Target, a thioredoxin-related protein from Catalinimonas alkaloidigena: MRWLAFALVGLWGAVGSSRAQSLERLAFAQLDSAMQQPRPVVVLVTTSWCRYCALMRQTTLRDPEVIWQLNQRFYFVELDAEQREPVHFKGTTYAFRPTGQDTGLHDLAATLAEVDGTVTYPTVVMLNPQYEIVFQHPGALTAAELLRVLRQL

Starting design, a 64-residue minibinder: MRTLYREFRAAYRRGDVEAMARLFGLDRESVAIIERARAGSPTLSIMFFEIKQAVRRLRRRRAQ

Predicted starting complex, target first:
């Protein structure tokens, strides 16, 4: 009589694989509805011609941990500082303000991103769930720099 | 926020750690908050953010 003992090794391995994700973006108009689930907001203030904005989108905003943090714990919004479309935010309508014949600045971009009398592109702004500014950075951030802030919010 | 940030930047550029501490109402026991925020040579905006966060946590603990 031969004995065949099968030891079943049940490995209850942690199943925590995360798939590569694309960064989820909201419009400002969607924030009030989304805030039924409260989260801090990250606003990237840009222009269509901004080369450092493009660099940040191609580097920092492609980092898998940055994408995971922004998708899971924040609402992420891009704001074009030269957009002509009005933005409704905190019960106020913010409009584009011409500064010359073909130039101007959106009032919401000025409200959120003005640092030391100027608006720099990009500017990274973070708001708490009450839409209060808790962080402003004029210029691009690396993934490491952005994560240093995100992990503390 | 903008006035406090400008004063912090000015104090930082002078190397005036005592002025930086005064802006946040920090005593000698709390100056370590500034030194911790400087670790890793962060950008000024990140340092300012981390000091604010640490001061908020300290004030909440002292109020309990």
């Amino acid at each position: 009589m031969r004995w065949l003992a099968f030891a079943l090794v049940g490995l209850w391995g942690a199943v925590g694989s995360s798939r590569a994700q694309s960064l989820e973006r909201l419009a400002f108009a969607q924030l009030d509805s989304a805030m039924q689930q409260p989260r801090p907001v990250v606003v990237l203030v840009t222009t269509s011609w901004c080369r450092y904005c493009a660099l940040m989108r191609q580097t920092t905003l492609r980092d898998p941990e940055v994408i995971w943090q922004l998708n899971q714990r924040f609402y992420f919004v891009e704001l074009d500082a030269e957009q002509r479309e009005p933005v409704h935010f905190k019960g106020t309508t913010y409009a584009f303000r011409p500064t010359g014949q073909d130039t101007g600045l959106h009032d919401l971009a000025a409200t959120l991103a003005e640092v030391d009398g100027t608006v720099t592109y990009p500017t990274v702004v973070m708001l708490n769930p009450q839409y209060e500014i808790v962080f402003q950075h004029p210029g691009a951030l690396t993934a490491a720099e952005l994560l240093r802030v995100l992990r503390q919010l | 926020m903008r006035t406090l940030y400008r004063e912090f930047r000015a104090a930082y550029r002078r190397g005036d750690v005592e002025a930086m501490a005064r802006l946040f109402g920090l005593d000698r026991e709390s100056v370590a908050i500034i030194e911790r925020a400087r670790a890793g040579s962060p950008t000024l905006s990140i340092m300012f953010f981390e000091i604010k966060q640490a001061v908020r946590r300290l004030r909440r603990r002292r109020a309990q």

The site spans a target strand (Val134 to His137), a neighboring helix (Glu145, Arg148, Val149, Gln152) and the stretch from Thr111 to Asp116. The binder lays helix 4 against the strand and helix, while helix 1 reaches toward Thr111 and Asp116. Below, residues numbered above 100 belong to the target and all others to the binder.

All structures and binding effects here are computed, and only experiments could confirm them. Each trial is built on and compared with the reference, the best design up to that point.

## Trial 1: M1F/R2H/I46H

In the starting design, Met1 rests on Ile133 and Val134, Arg2 hydrogen bonds to the Thr111 backbone, and Ile46 sits against Phe135, Glu145, Arg148 and Val149. The variant ranks far worse and has no reliable pose. A polar histidine may be a poor match for the largely nonpolar surroundings of position 46, but the three substitutions cannot be judged separately.

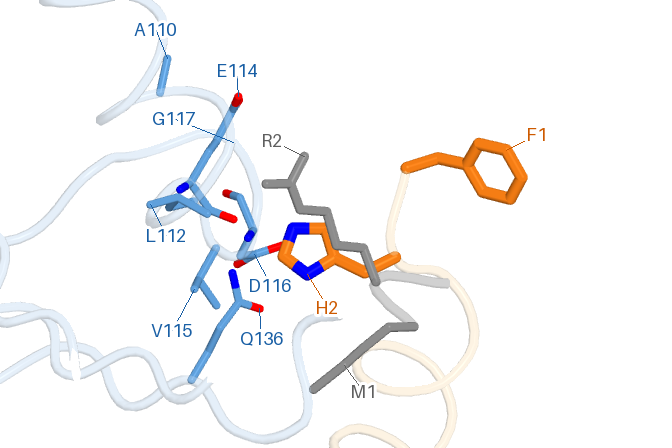
R2H and M1F overlaid on the earlier pose near Leu112, Glu114 and Gln136, with old side chains gray, new ones orange and target residues blue. These views use one predicted model apiece and draw its polar contacts as dashes; a bond that most other predictions lack is treated as absent in the text.

## Trial 2: T43F

Thr43, in the loop before helix 4, lies against His137. With phenylalanine there, the design scores far below the reference, and its placement on the target becomes uncertain. The loop as it stands in this design may not accommodate the ring, though there are no dependable contacts to show it.

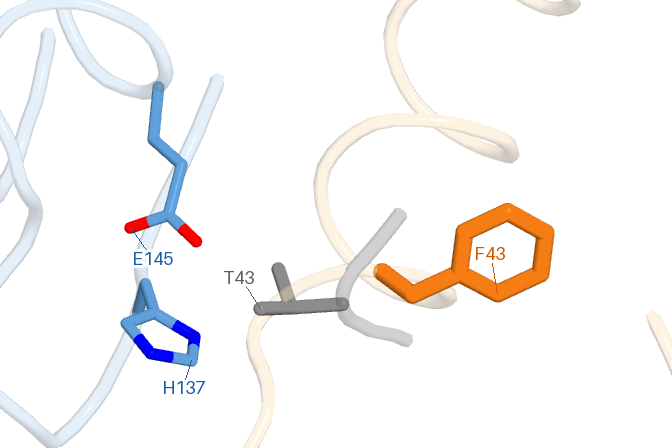
T43F beside target His137 and Glu145.

## Trial 3: E7Q/T43F/E50D

Here T43F is combined with changes at Glu7, which has no lasting target contact, and Glu50, which forms a salt bridge with Arg148 and a hydrogen bond with Gln152. The combination is computed to be strongly unfavorable, again without a trustworthy pose. Neither the neutral glutamine nor the shorter aspartate rescues T43F, and their own effects remain hidden.

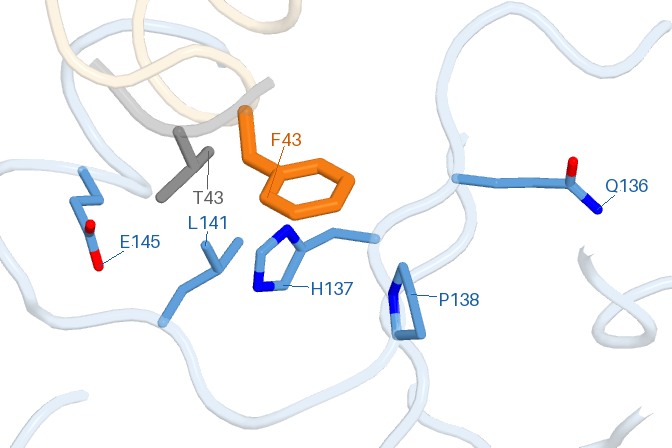
T43F overlaid on the earlier pose near His137, Leu141 and Glu145.

## Trial 4: F49V

Phe49, on helix 4, covers a patch formed by Phe135, Val149, Gln152 and Leu153. Shrinking it to valine is expected to reduce affinity sharply, and no convincing bound arrangement emerges. The starting design probably depends on the ring's broad nonpolar contact to stay seated.

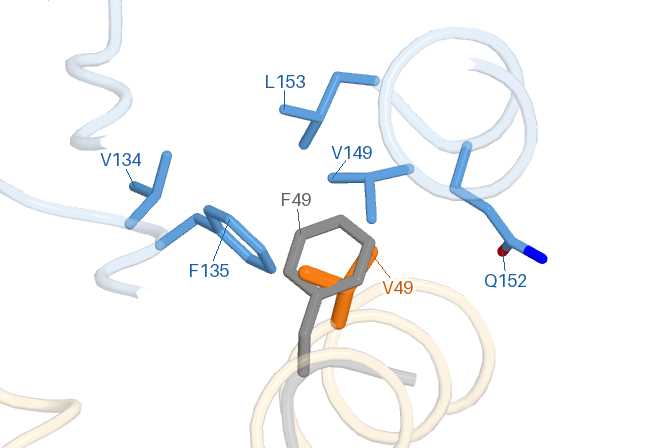
F49V with target Phe135, Val149, Gln152 and Leu153.

## Trial 5: Y5M/L44P/E50L

Tyr5 on helix 1 only grazes Val115, Leu44 at the start of helix 4 makes no sustained contact, and Glu50 pairs with Arg148 and Gln152. The modelled interface improves, and this variant becomes the reference.

Leu50 gives up the polar bonds but still lies against Arg148 and Gln152, while Met5 and Pro44 stay clear of the target. The hydrogen bond to His137 passes from Ser45 to Thr43, and Arg57 gains one to Gln152. Leucine may suit the aliphatic stems of its neighbors, and proline often fits a helix's first turn, but neither contribution is isolated.

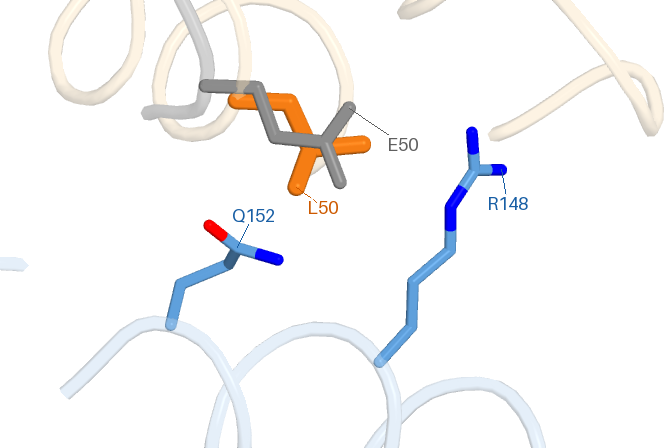
E50L next to target Arg148 and Gln152.

## Trial 6: P42H/S45K/R57I

Pro42 brushes Arg148 from the loop. On helix 4, Ser45 sits against His137 and Arg57 hydrogen bonds to Gln152. The new sequence ranks far worse, with no dependable pose. Lysine could be too long for the space beside His137, although losing the rigid proline or the arginine's bond could also matter.

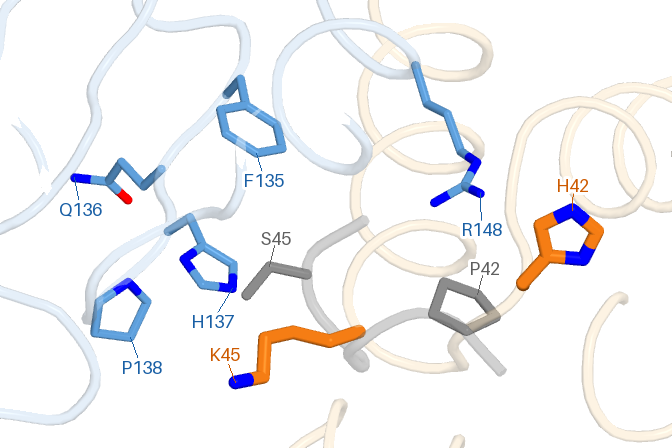
S45K and P42H near Phe135, His137 and Arg148.

## Trial 7: R9I

Arg9 extends from helix 1 to form a salt bridge with Asp116. The isoleucine variant scores far below the reference. Ile9 has no lasting target contact, and Ser45 trades its packing on His137 for a hydrogen bond. A short, uncharged side chain seems unable to replace the link to the acidic loop.

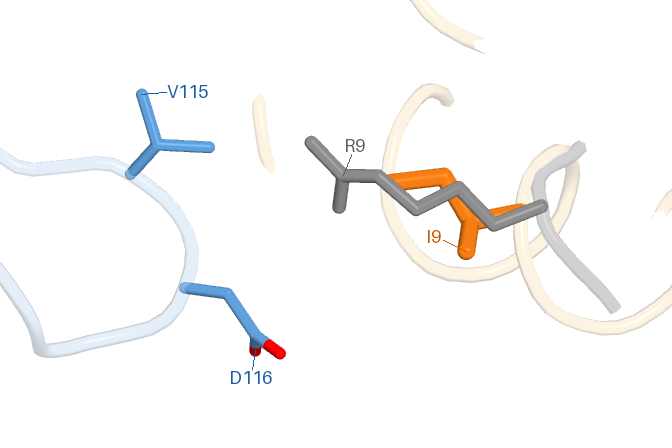
R9I opposite target Val115 and Asp116.

## Trial 8: F49E

This substitution puts a carboxylate where Phe49 meets Phe135, Val149, Gln152 and Leu153. It is computed to be highly unfavorable, and the binder cannot be placed with confidence. Burying a charge against this mostly hydrophobic patch would strip it of water with little in return, a likely cause.

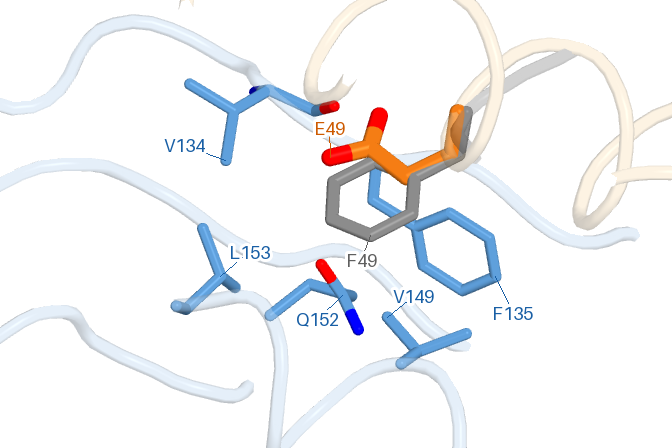
F49E overlaid on the earlier pose among Phe135, Val149, Gln152 and Leu153.

## Trial 9: R9Y

Tyrosine, a long side chain with a hydroxyl tip, replaces the arginine paired with Asp116. The result ranks worse. Tyr9 finds no stable partner, and the His137 hydrogen bond shifts from Thr43 to Ser45. Length and a neutral donor apparently do not make up for the positive charge.

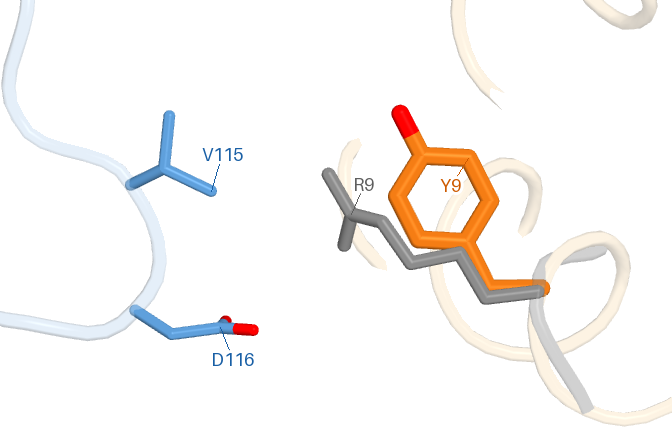
R9Y opposite target Val115 and Asp116.

## Trial 10: I46Q

In the reference, Ile46 nestles among Phe135, His137, Glu145 and Val149. With glutamine, the modelled interface deteriorates severely and the pose is no longer reliable. This single change suggests that the pocket needs a nonpolar occupant, in keeping with the histidine-containing variant of trial 1.

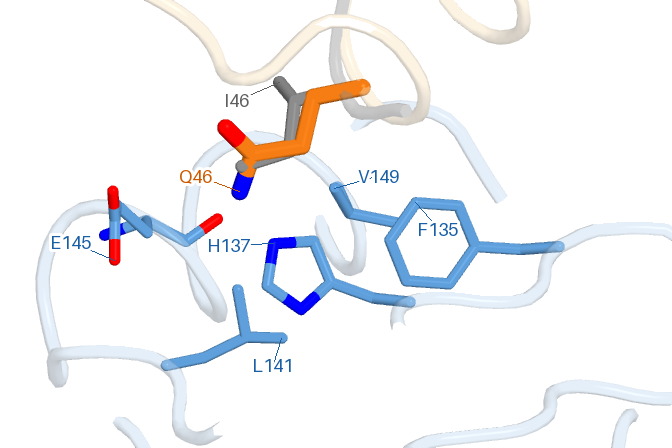
I46Q overlaid on the earlier pose among Phe135, His137, Glu145 and Val149.

## Trial 11: R57D

Arg57, farther along helix 4, donates a hydrogen bond to Gln152. Reversing its charge is expected to reduce affinity. Asp57 makes no persistent contact, and Leu50 also loses touch with Gln152, while Ser45 gains a bond to His137. Aspartate is probably too short to support this edge of the interface.

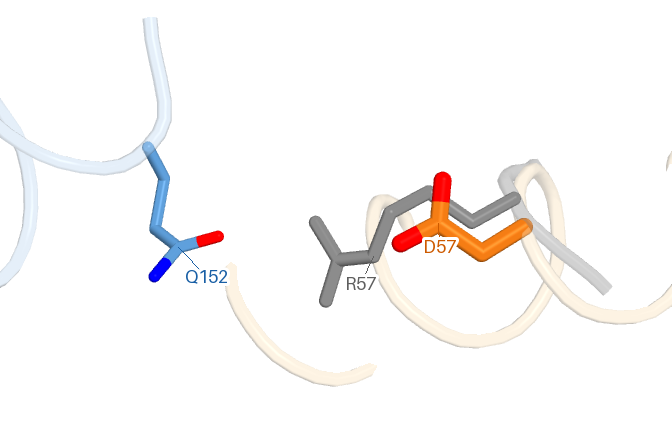
R57D near target Gln152.

## Trial 12: R9M

Methionine keeps much of the length and flexibility of Arg9, the partner of Asp116, but carries no charge. The design scores far below the reference. Met9 does not settle on the target, and a new Ser45 bond to His137 fails to compensate. The missing charge pair is again the simplest explanation.

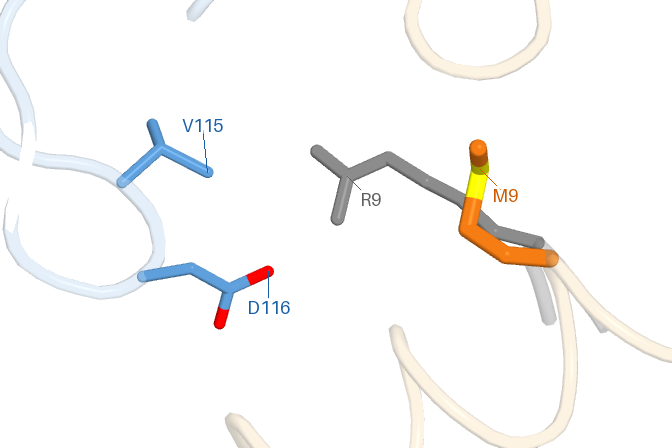
R9M opposite target Val115 and Asp116.

## Trial 13: R36E/T43A/L50Y

Arg36 on helix 3 bonds through its backbone to Arg148, Thr43 hydrogen bonds to His137, and Leu50 touches Arg148 and Gln152. Together, the substitutions are computed to be unfavorable.

Glu36 retains the backbone bond, Ala43 hardly reaches His137, and Tyr50 contacts only Gln152. Pro42 and Ile46 now pack against Arg148, and Ser45 bonds to His137. With gains and losses mixed, the contacts do not identify a cause.

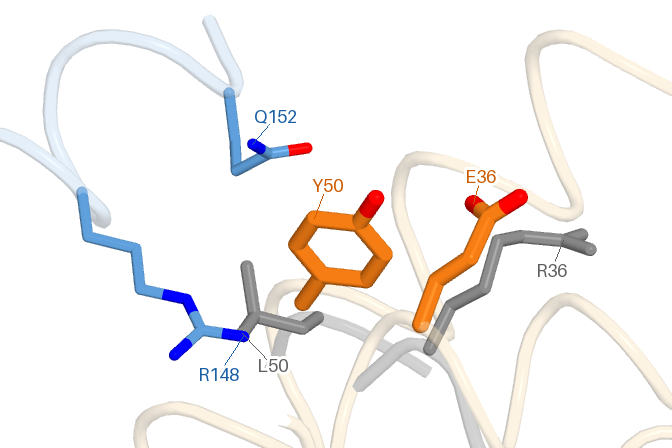
L50Y and R36E around target Arg148 and Gln152.

## Trial 14: G40L/T43F/K52Q

Gly40 on helix 3 has no regular contact, Thr43 hydrogen bonds to His137, and Lys52 on helix 4 bonds to the Val134 backbone. This variant ranks better and is carried forward as the reference.

Phe43 spreads across His137, Leu141 and Glu145, whereas Leu40 only skims Arg148 and Gln52 only skims Val134. Helix 1 engages more, with Arg2 reaching the Thr111 backbone and Ile133, and Met5 meeting Val134. Ala37 and Ala39 lose their backbone bonds to Arg148, and Ile46 leaves Glu145.

T43F was strongly unfavorable in the starting design, so its surroundings evidently matter. Leu40 or the inherited Pro44 may position the loop differently, but the gain belongs to the combination.

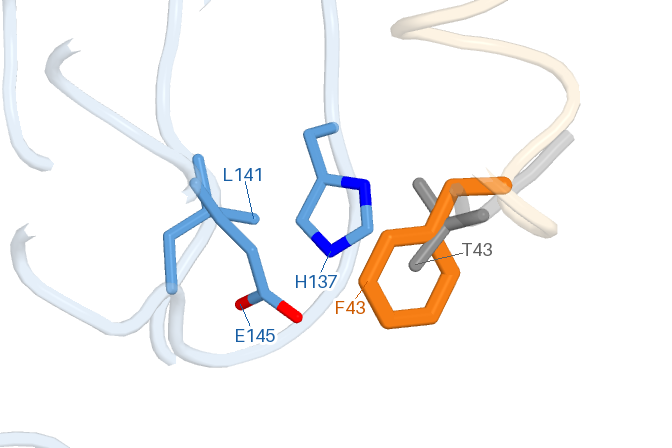
T43F with target His137, Leu141 and Glu145.

## Trial 15: R6Y

Arg6 on helix 1 makes only glancing contact with Asp116 in the reference. The tyrosine variant ranks about the same and is not kept. Tyr6 packs against Asp116 without evident benefit. The charge at position 6 seems dispensable here, perhaps because Arg9 already supplies one.

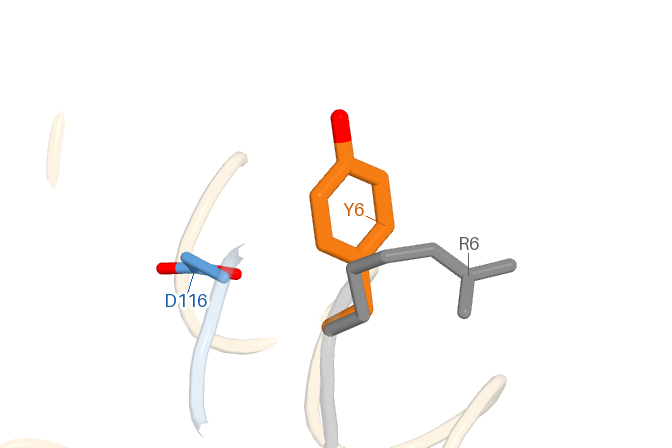
R6Y beside target Asp116.

## Trial 16: F49V

Phe49 now touches Met126 and Val134 as well as Phe135, Val149, Gln152 and Leu153. In this background, valine is expected to enhance affinity, and the variant becomes the reference.

Val49 keeps contact with Phe135, Val149 and Gln152. Ile46 returns to Glu145, while Arg57 loses its bond to Gln152. The reversal from trial 4 shows how much the outcome depends on earlier substitutions. With Phe43 providing another anchor, a smaller residue may let helix 4 settle more comfortably.

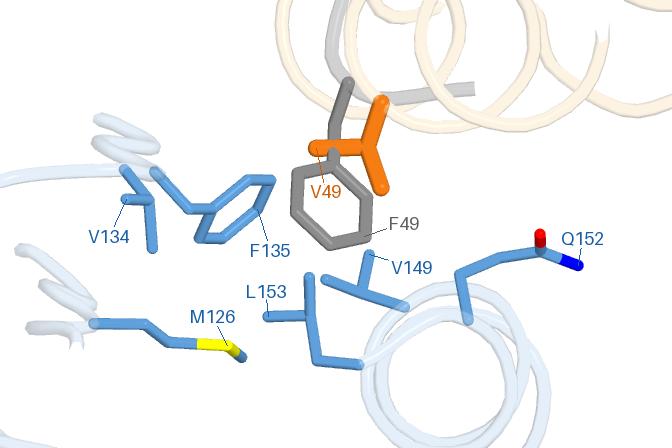
F49V with target Met126, Val134, Phe135, Val149, Gln152 and Leu153.

## Trial 17: R2V/S45G/R57K

Arg2 hydrogen bonds to the backbones of Thr111 and Glu114 and leans on Ile133. Ser45 packs against Phe135 and His137, bonding to the latter, and Arg57 just reaches Gln152. The variant scores far below the reference and lacks a credible pose. Valine and glycine cannot form those side-chain bonds, and glycine may loosen helix 4, though the individual costs are unknown.

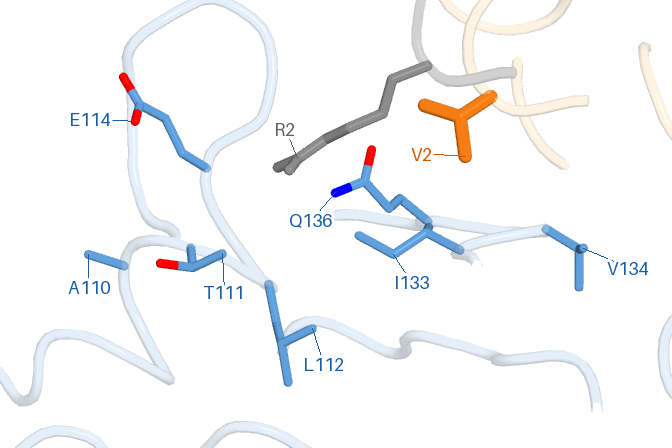
R2V near target Thr111, Glu114 and Ile133.

## Trial 18: R9W/L40D/Q53R

Arg9 lies on Val115 and pairs with Asp116, Leu40 bonds through its backbone to Arg148, and Gln53 on helix 4 rests against Gln152. The modelled interface deteriorates sharply.

Trp9 packs on Val115 and Pro138, Asp40 keeps the backbone bond, Arg53 adds hydrogen bonds to Gln152, and Met5 gains contact with Gln136. However, the Arg9 salt bridge disappears, along with Arg2's bonds to Thr111 and Glu114 and Ile46's contact with Glu145. Given the single substitutions at position 9, the lost arginine is the leading suspect.

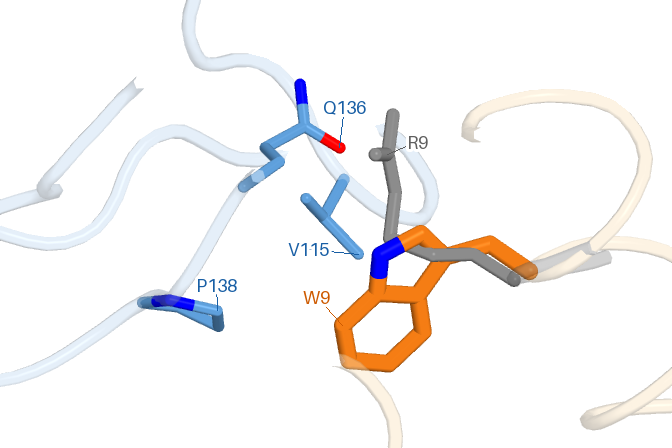
R9W near Val115, Gln136 and Pro138, with the old binder overlaid on the new pose.

## Trial 19: R9L

Leucine, which favors helices, takes the place of Arg9 against Val115 and Asp116. The design ranks far worse. Leu9 holds no steady contact, and Arg2 loses its bond to the Glu114 backbone. The salt bridge may therefore also help keep the rest of helix 1 in position.

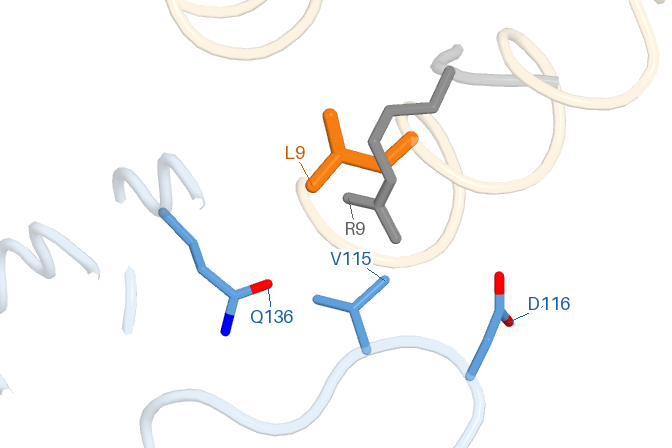
R9L near target Val115, Asp116 and Gln136.

## The final design and what the target favors

The best design comes from trial 16 and carries Y5M/G40L/T43F/L44P/F49V/E50L/K52Q. It ranks far better than the start, and its interface is predicted with confidence.

Final sequence: MRTLMREFRAAYRRGDVEAMARLFGLDRESVAIIERARALSPFPSIMFVLIQQAVRRLRRRRAQ

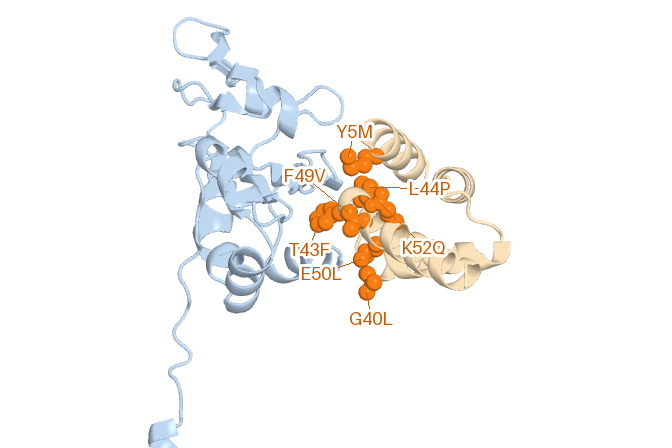
The whole final complex, with the target pale blue, the binder pale orange and side chains that differ from the start as orange spheres.

The predictions favor a nonpolar core against target Phe135 and Val149, supplied by binder positions 46 and 49. Isoleucine suits position 46, and polar or charged replacements in this core are best avoided. Size depends on context: the start needs Phe49, whereas Val49 is preferred once Phe43 covers His137, Leu141 and Glu145. Phe43 itself is accepted only alongside other substitutions.

On helix 1, the predictions favor arginine at position 9, paired with Asp116; every uncharged replacement tried ranks worse. Arg13 also pairs with Asp116 in the final model, while position 6 tolerates tyrosine. Arg2, bonding to the Thr111 and Glu114 backbones, and a small polar Ser45 at His137 appear worth keeping, although both were changed only in combinations.

Along the target helix, Leu40 offers a backbone bond to Arg148, and Leu50 and Gln53 pack against Gln152. A salt bridge from position 50 appears unnecessary, and aspartate at 57 is disfavored. Overall, the predictions favor a well-fitted hydrophobic center on helix 4, with helix 1 held to the Asp116 loop by positive charge.